# Mutating a nanobody against a bacterial anti-sigma factor antagonist

Target, a bacterial anti-sigma factor antagonist (possibly one domain): MDIRSAGDVKIPVIIPRVDAHTAKEVEAKLNDLVNGGSKRIVCDFSQNDYISSAGLRVFLQMLKIMQKSGGKIVLCSLKPQVKEVFDMAGFSQLFRIFDTEEDAVKEL

Starting nanobody, numbered sequentially along the chain: QVQLVETGGGLVQPGGSLRLSCTASGFLIEFFNPTWYRQAPGKQRELVAVINSIDGSTNYTDSVRGRFTISRDNTKNMVYLQMNSLKPEDTAVYYCNVDLIKSWGQGTQVTVSS

The two are predicted to dock like this:
């Protein structure tokens, strides 16, 4: 999973398929960012085609961690089918979701 | 939009039983920790029971342990509270919610009196 930076904003590029196996890799990388002191995270979903329940739980856990640390995590560039999964789970009520990385970085 | 609707309250004699239901919409309860709260007149809202969404374990405030049982049905997006051996001190408006969601329903009144 590639991680880009824009100033102090870290931009993990979410892998194409986040299932029960690959969700652990995503969780480990996001935890490394937080343990490294990152306070501003933009998750780039432009390459993501699929997310399982295990994947959704990873992002929910990261939201809880960032809220407690005073940091922010936002999402951008979700494909319509993935956005529908977030909407159905109620995650659109919890996360700020942007059409583009530029918009997401600007809001942090 | 997030909505929580509590039902099943009523008037019951001490020692009686009631089953409360909570219908959630706008989010999937399976990702959150379903929780029942209650608020008696003149008191602050207190936690009654909670389910850990990951392992399904339950926890209760001491005053209801052994008498109340929280449960859920993820396929119906519902949370339940079975209340047995009811006492007058259980009289309150009961609310359901989950962690991270700040919306509240109207609650359902439970009154235990002889």
């Amino acid at each position: 999973m590639d991680i880009r930076s824009a100033g102090d904003v870290k931009i993990p590029v979410i892998i194409p398929r986040v299932d029960a196996h690959t969700a652990k890799e995503v969780e480990a990388k996001l935890n490394d960012l937080v343990n490294g002191g990152s306070k501003r995270i933009v998750c780039d979903f432009s390459q993501n085609d699929y997310i399982s329940s295990a994947g959704l739980r990873v992002f929910l856990q990261m939201l809880k961690i960032m809220q407690k640390s005073g940091g922010k995590i936002v999402l951008c560039s979700l494909k319509p089918q993935v956005k529908e999964v977030f909407d159905m789970a109620g995650f659109s009520q919890l996360f700020r979701i942007f059409d583009t990385e530029e918009d997401a970085v600007k809001e942090l | 939009q997030v909505q929580l609707v509590e039902t099943g309250g009523g008037l019951v004699q001490p020692g009686g039983s009631l089953r409360l239901s909570c219908t959630a919409s706008g989010f999937l309860i399976e990702f959150f920790n379903p929780t029942w709260y209650r608020q008696a007149p003149g008191k602050q809202r207190e936690l009654v029971a909670v389910i850990n969404s990951i392992d399904g374990s339950t926890n209760y405030t001491d005053s209801v342990r052994g008498r109340f049982t929280i449960s859920r049905d993820n396929t119906k997006n519902m949370v339940y509270l079975q209340m047995n051996s009811l006492k007058p001190e259980d009289t309150a408006v009961y609310y359901c919610n989950v962690d991270l969601i700040k919306s509240w329903g109207q609650g359902t009144q439970v009154t235990v009196s002889s």

Every structure and outcome here reflects a prediction model's reading of the interface, not an experiment.

## 1. Gly26 to Arg, Leu100 to Met

In this binder, Gly26 to Arg with Leu100 to Met boosted predicted binding. In CDR3, Leu100 had rested against the target's Lys64 and Leu94, and the longer, flexible Met also reached Leu60 and Leu63. CDR1 position 26 only grazed the target either way. Fuller hydrophobic contact may explain the gain, though neither mutation was isolated. This variant became the parent.

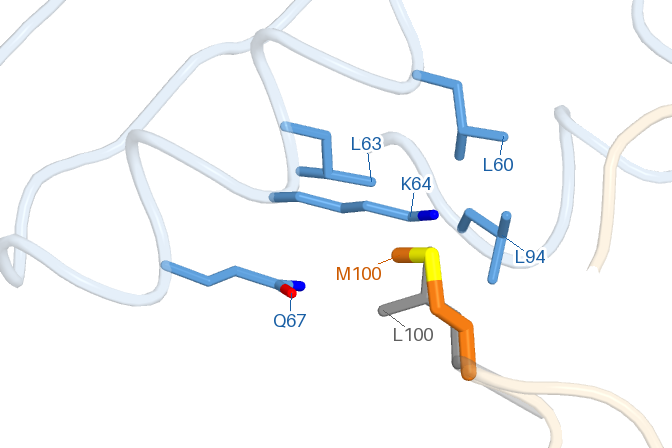
Leu100 to Met, with the old side chain gray, the new one orange, and target Leu60, Leu63, Lys64 and Leu94 blue. The close-ups each come from a single predicted structure, whose polar contacts are dashed; the text goes by what most predictions agree on, which may be fewer bonds.

## 2. Phe27 to Leu

For Phe27 to Leu, the prediction was enhanced binding. Phe had only skimmed target residues 88 to 90, whereas Leu27 formed a backbone hydrogen bond with Met88. The binder's Arg26 also gained contact with Met88 and a salt bridge to target Asp87. The smaller side chain perhaps let CDR1 settle closer, outweighing lost contacts with target Arg57, Leu63 and Lys64. Leu27 was kept.

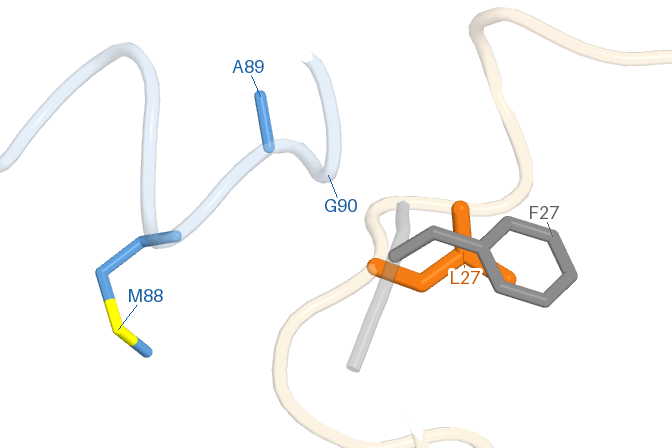
Phe27 to Leu beside target Met88, Ala89 and Gly90.

## 3. Leu27 to Gly, Phe32 to Met

Predicted binding with Leu27 to Gly and Phe32 to Met worsened sharply, and no reliable bound structure emerged. In the parent, CDR1's Phe32 lay against target Phe91 and Leu94. Losing that ring, loosening the loop with glycine, or both could have been responsible. The parent stayed.

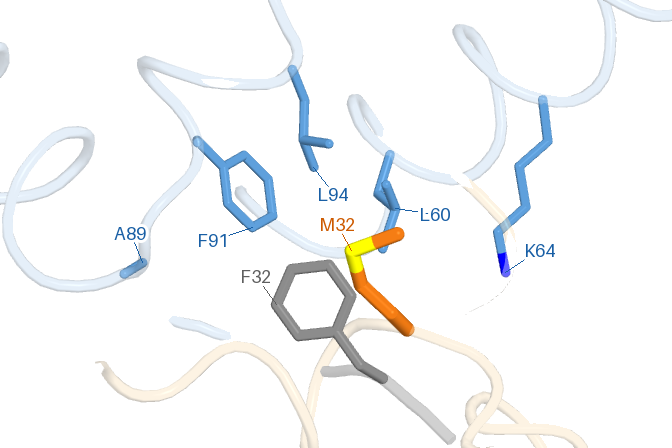
Phe32 to Met near target Leu60, Phe91 and Leu94.

## 4. Arg26 to Gly, Met100 to Val

Here, Arg26 to Gly with Met100 to Val greatly reduced predicted binding. The model could not place the binder with confidence. Gly cannot pair with target Asp87, and short, branched Val probably could not span target Leu60, Lys64 and Leu94 as Met had. Both were discarded.

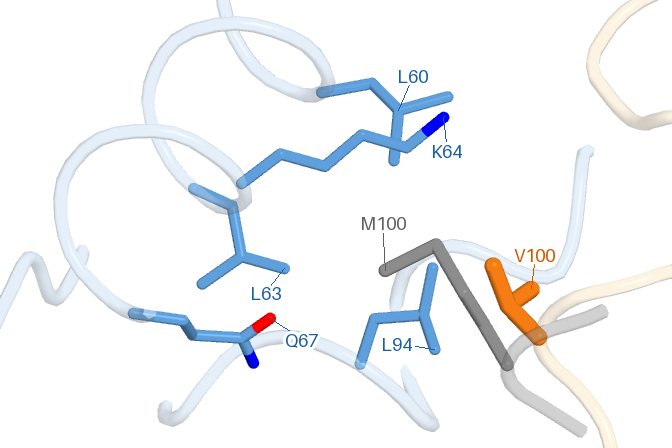
Met100 to Val near target Leu60, Leu63, Lys64 and Leu94.

## 5. Leu27 to Val, Phe31 to His

For Leu27 to Val with Phe31 to His, the prediction was much weaker binding, with no trustworthy complex. CDR1's Phe31 had sat among target Ser53, Leu56, Arg57 and Phe91. Polar His may suit that partly hydrophobic site poorly, while Val27 may have disturbed the backbone bond to target Met88. Neither was kept.

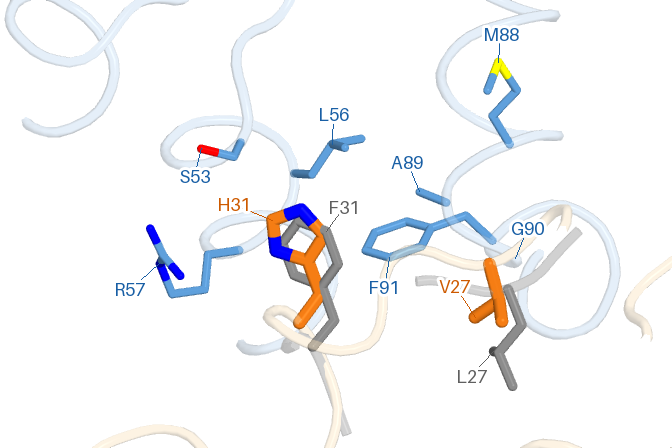
Phe31 to His and Leu27 to Val near target Leu56, Arg57, Met88 and Phe91.

## 6. Glu30 to Thr

Predicted binding with Glu30 to Thr held about level. This CDR1 position traded a salt bridge with target Arg57 for a hydrogen bond to it, and the binder's Arg26 lost its pairing with target Asp87. Neither salt bridge therefore seemed essential. The parent kept Glu30.

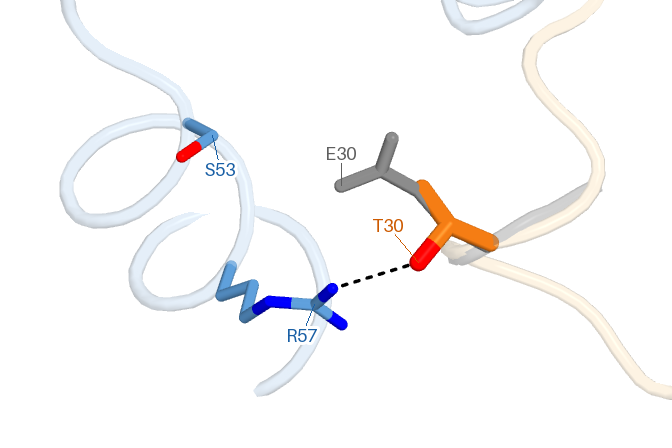
Glu30 to Thr beside target Ser53 and Arg57.

## 7. Phe32 to Leu

In this binder, Phe32 to Leu cut predicted binding drastically and left no dependable bound structure. Leu is also hydrophobic, so the site formed by target Phe91 and Leu94 probably needed the ring's size or flat shape. That would also fit the Met32 result in variant 3. Phe32 stayed.

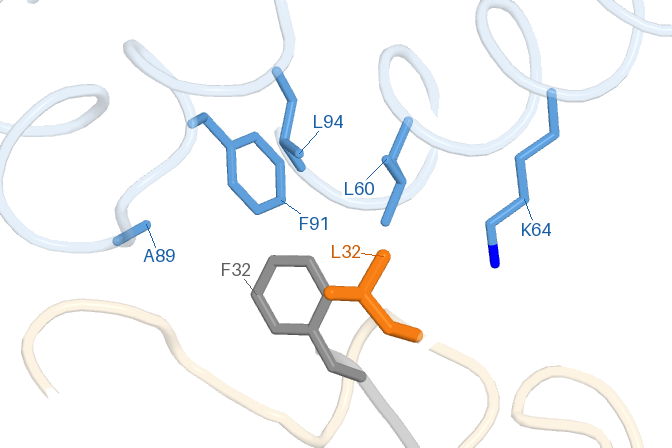
Phe32 to Leu near target Leu60, Phe91 and Leu94.

## 8. Phe31 to Val, Ile54 to Leu

For Phe31 to Val with Ile54 to Leu, the prediction was stronger binding. Val31 retained Phe's contacts with target Ser53, Leu56, Arg57 and Phe91. In CDR2, Leu54 brushed Arg57, where Ile had made no lasting contact. The binder's Glu30 gained hydrogen bonds to target Ser53 and Arg57, perhaps because compact Val made room, although some contacts with Asp87, Gln93 and Leu94 lapsed. Both mutations were carried forward.

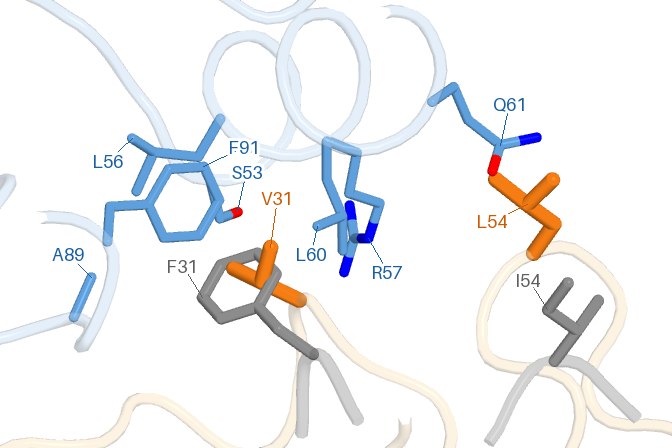
Phe31 to Val and Ile54 to Leu near target Ser53, Leu56, Arg57 and Phe91.

## 9. Arg26 to Gly, Val31 to Phe

Predicted binding with Arg26 to Gly and Val31 to Phe worsened. Phe31 added contact with target Ala89, but the binder's Glu30 let go of target Ser53. Gly26 lacked Arg's contact with target Met88 and backbone bond to Gly90, and Leu27's backbone bond disappeared too. Extra bulk apparently did not compensate for a less well anchored CDR1. The parent stayed.

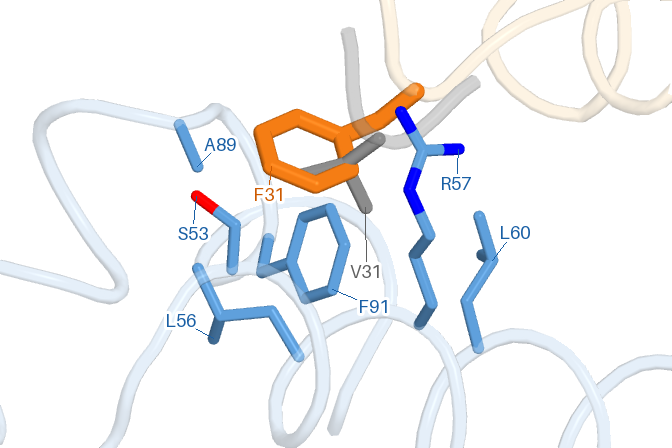
Val31 to Phe among target Ser53, Leu56, Arg57, Ala89 and Phe91.

## 10. Val31 to Thr, Ser53 to Gly

Here, Val31 to Thr with the binder's Ser53 to Gly greatly reduced predicted binding, and no convincing complex formed. Thr resembles Val in shape but would bring a hydroxyl toward hydrophobic target Leu56 and Phe91. The CDR2 serine had only grazed target Arg57, making Thr31 the likelier, though unproven, cause. The pair was dropped.

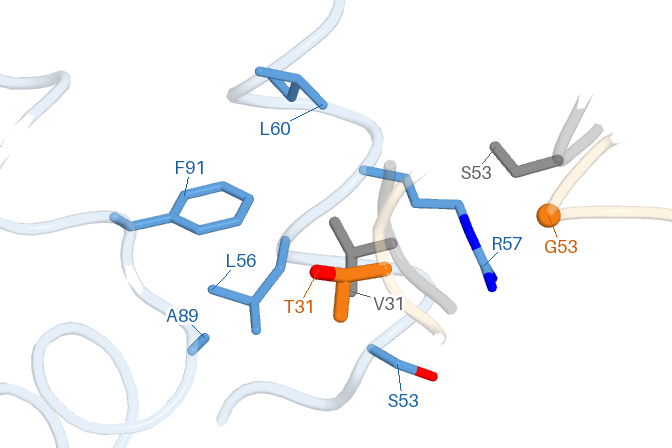
Val31 to Thr and binder Ser53 to Gly near target Leu56, Arg57 and Phe91.

## 11. Lys102 to Pro, Ser103 to Lys

For Lys102 to Pro with Ser103 to Lys, the prediction was weaker binding. Both original CDR3 residues had lightly touched target Gln93, and neither replacement held any contact. Such small losses hardly explain the result, though proline may have constrained the loop. The parent stayed.

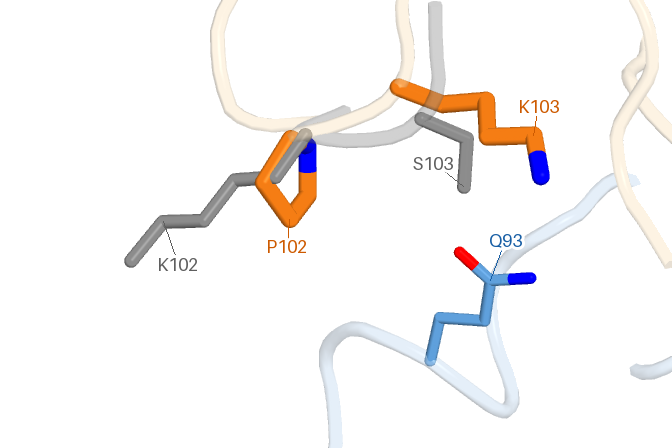
Lys102 to Pro and Ser103 to Lys near target Gln93.

## 12. Asn52 to Ser, Ile101 to Leu

Predicted binding with Asn52 to Ser and Ile101 to Leu declined. CDR2 position 52 had no persistent target contact either way. In CDR3, Ile101 had leaned on target Leu94, while Leu merely brushed Gln93. The altered branching may have cost hydrophobic contact, even as framework Val2 regained target Gln93. Neither mutation was kept.

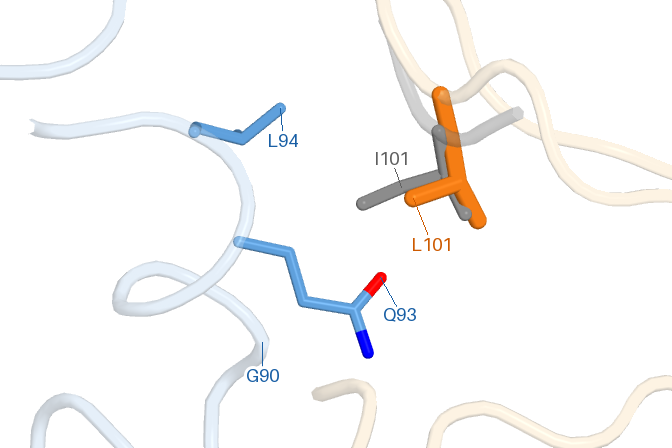
Ile101 to Leu near target Gly90, Gln93 and Leu94.

## 13. Asn33 to Asp, Ser53 to Gly

In this binder, Asn33 to Asp with Ser53 to Gly boosted predicted binding. CDR1's Asn33 had made no stable contact, but negatively charged Asp formed a salt bridge with target Arg57. The binder's Asn52 and the backbones of Val31 and Phe32 also gained hydrogen bonds to that arginine, which Gly53 only skimmed. This network plausibly outweighed lost bonds to target Ser53, Met88 and Gly90. The variant became the parent, and its tolerance of Gly53 pointed further toward Thr31 in variant 10.

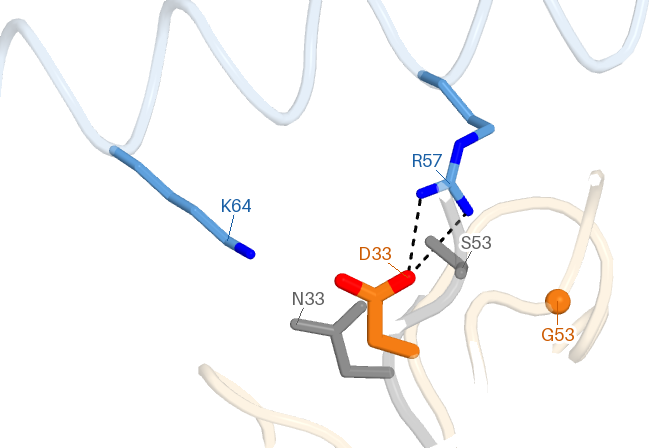
Asn33 to Asp and binder Ser53 to Gly near target Arg57 and Lys64.

## 14. Val31 to Phe, Met100 to Leu

For Val31 to Phe with Met100 to Leu, the prediction was far weaker binding. Phe31 reached target Ala89 but lost Arg57, as did the binder's Asn52, and Asp33 formed a salt bridge with target Lys64. Leu100 lost target Leu94. The ring may have crowded the arginine network, though the shorter Leu could share responsibility. Both were discarded.

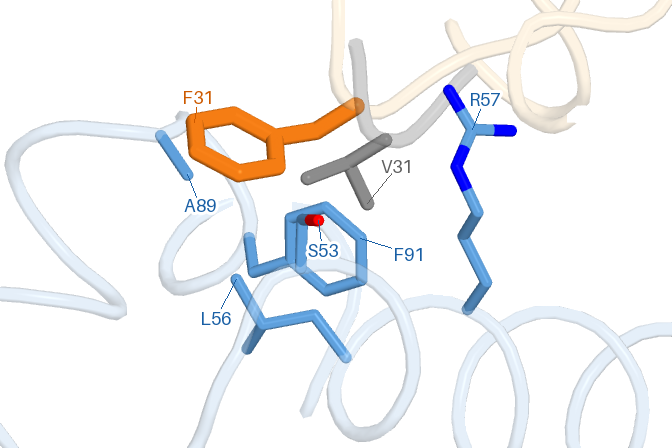
Val31 to Phe among target Ser53, Leu56, Arg57, Ala89 and Phe91.

## 15. Asp33 to Leu, Leu54 to Val

Predicted binding with Asp33 to Leu and Leu54 to Val fell steeply. Uncharged Leu33 could not form the salt bridge to target Arg57, and Val54 lost Leu's close fit against target Ala54 and Arg57. The binder's Asn52 also lost its hydrogen bond. Replacing a polar partner with a hydrophobic one beside the charged arginine may have been costly. The parent stayed.

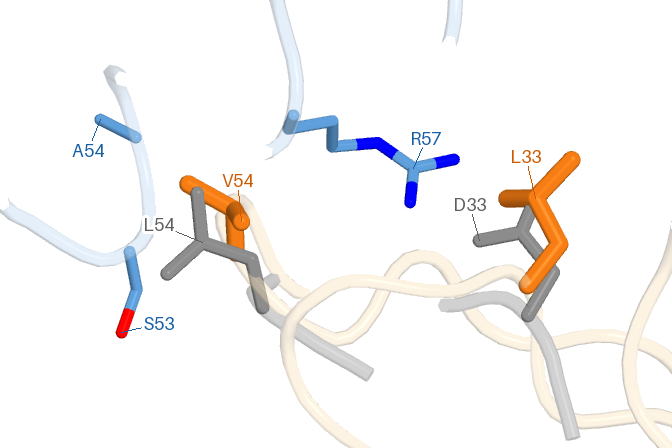
Asp33 to Leu and Leu54 to Val near target Ser53, Ala54 and Arg57.

## 16. Asn52 to Ser, Leu54 to Glu

Here, Asn52 to Ser with Leu54 to Glu left predicted binding essentially unchanged. Ser52 lost the hydrogen bond to target Arg57, Glu54 only grazed that residue, and binder residues 31 to 33 lost their polar bonds to it. However, CDR1 recovered hydrogen bonds to target Ser53, Met88 and Gly90. The two sets of bonds seemed able to substitute for each other. The parent was retained.

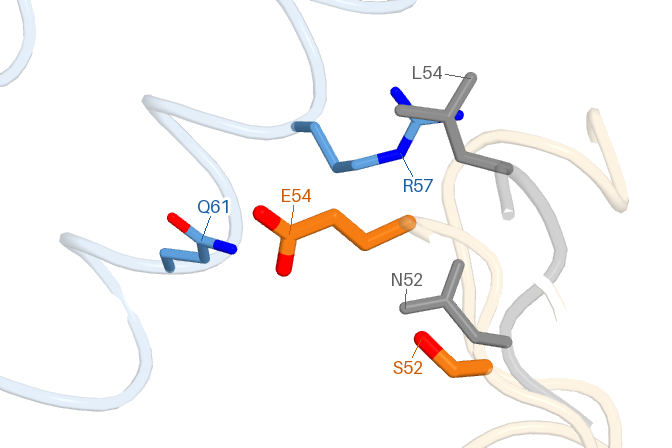
Leu54 to Glu and Asn52 to Ser near target Arg57 and Gln61, with the old binder laid onto the new pose.

## 17. Glu30 to His, Val31 to Thr

For Glu30 to His with Val31 to Thr, the prediction was a large drop in binding. Both positions lost their backbone bonds to target Arg57 and met the target only loosely, and the binder's Asn52 lost its bond too. Thr31 again appeared ill suited to the site beside target Leu56 and Phe91, though His30 may have contributed. Neither was kept.

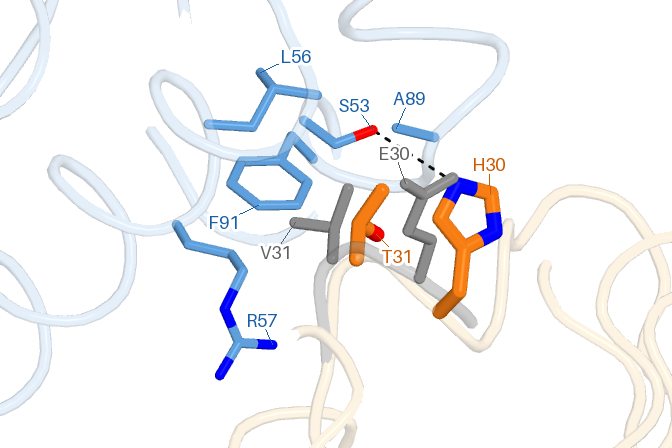
Val31 to Thr and Glu30 to His near target Ser53, Leu56, Arg57 and Phe91.

## What the predictions favor

Variant 13 was the best overall, with a confidently modelled interface and far better predicted binding than the start. It carried Arg26, Leu27, Val31, Asp33, Gly53, Leu54 and Met100.

Final sequence: QVQLVETGGGLVQPGGSLRLSCTASRLLIEVFDPTWYRQAPGKQRELVAVINGLDGSTNYTDSVRGRFTISRDNTKNMVYLQMNSLKPEDTAVYYCNVDMIKSWGQGTQVTVSS

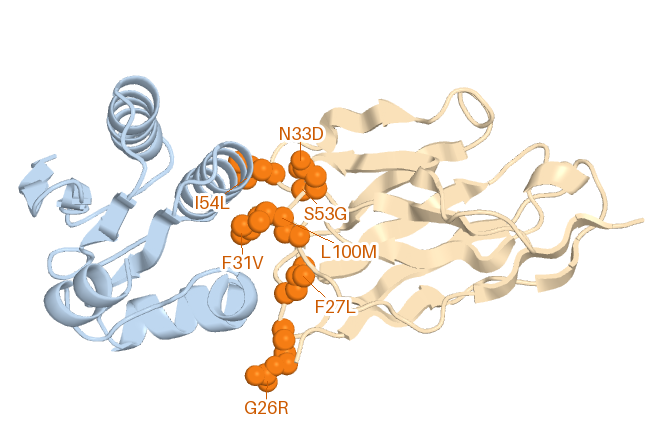
The whole final complex, with the target pale blue, the binder pale orange and side chains that differ from the start as orange spheres.

The predictions favor a binder that covers the target's hydrophobic helical surface with well-fitted side chains. That means aromatic Phe32 against target Leu60, Phe91 and Leu94, compact Val31 against Leu56 and Phe91, and long, flexible Met100 across Leu63, Lys64 and Leu94. They also favor Leu over Phe at binder position 27, next to Leu28, whose backbone bonded to target Ala89.

For the target's positive charges, they favor acidic and hydrogen-bonding partners. Binder Asp99 paired with Lys64, while Asp33, Asn52 and the CDR1 backbone surrounded Arg57, with Leu54 alongside. That network could be traded for other CDR1 hydrogen bonds.

The clearest thing to avoid is replacing the binder's Phe32 with an aliphatic residue. The predictions also disfavor polar residues or a return to Phe at 31, shorter side chains at 100, Leu at 33, and changes at 101 to 103, although each of these was tested only in a paired mutation.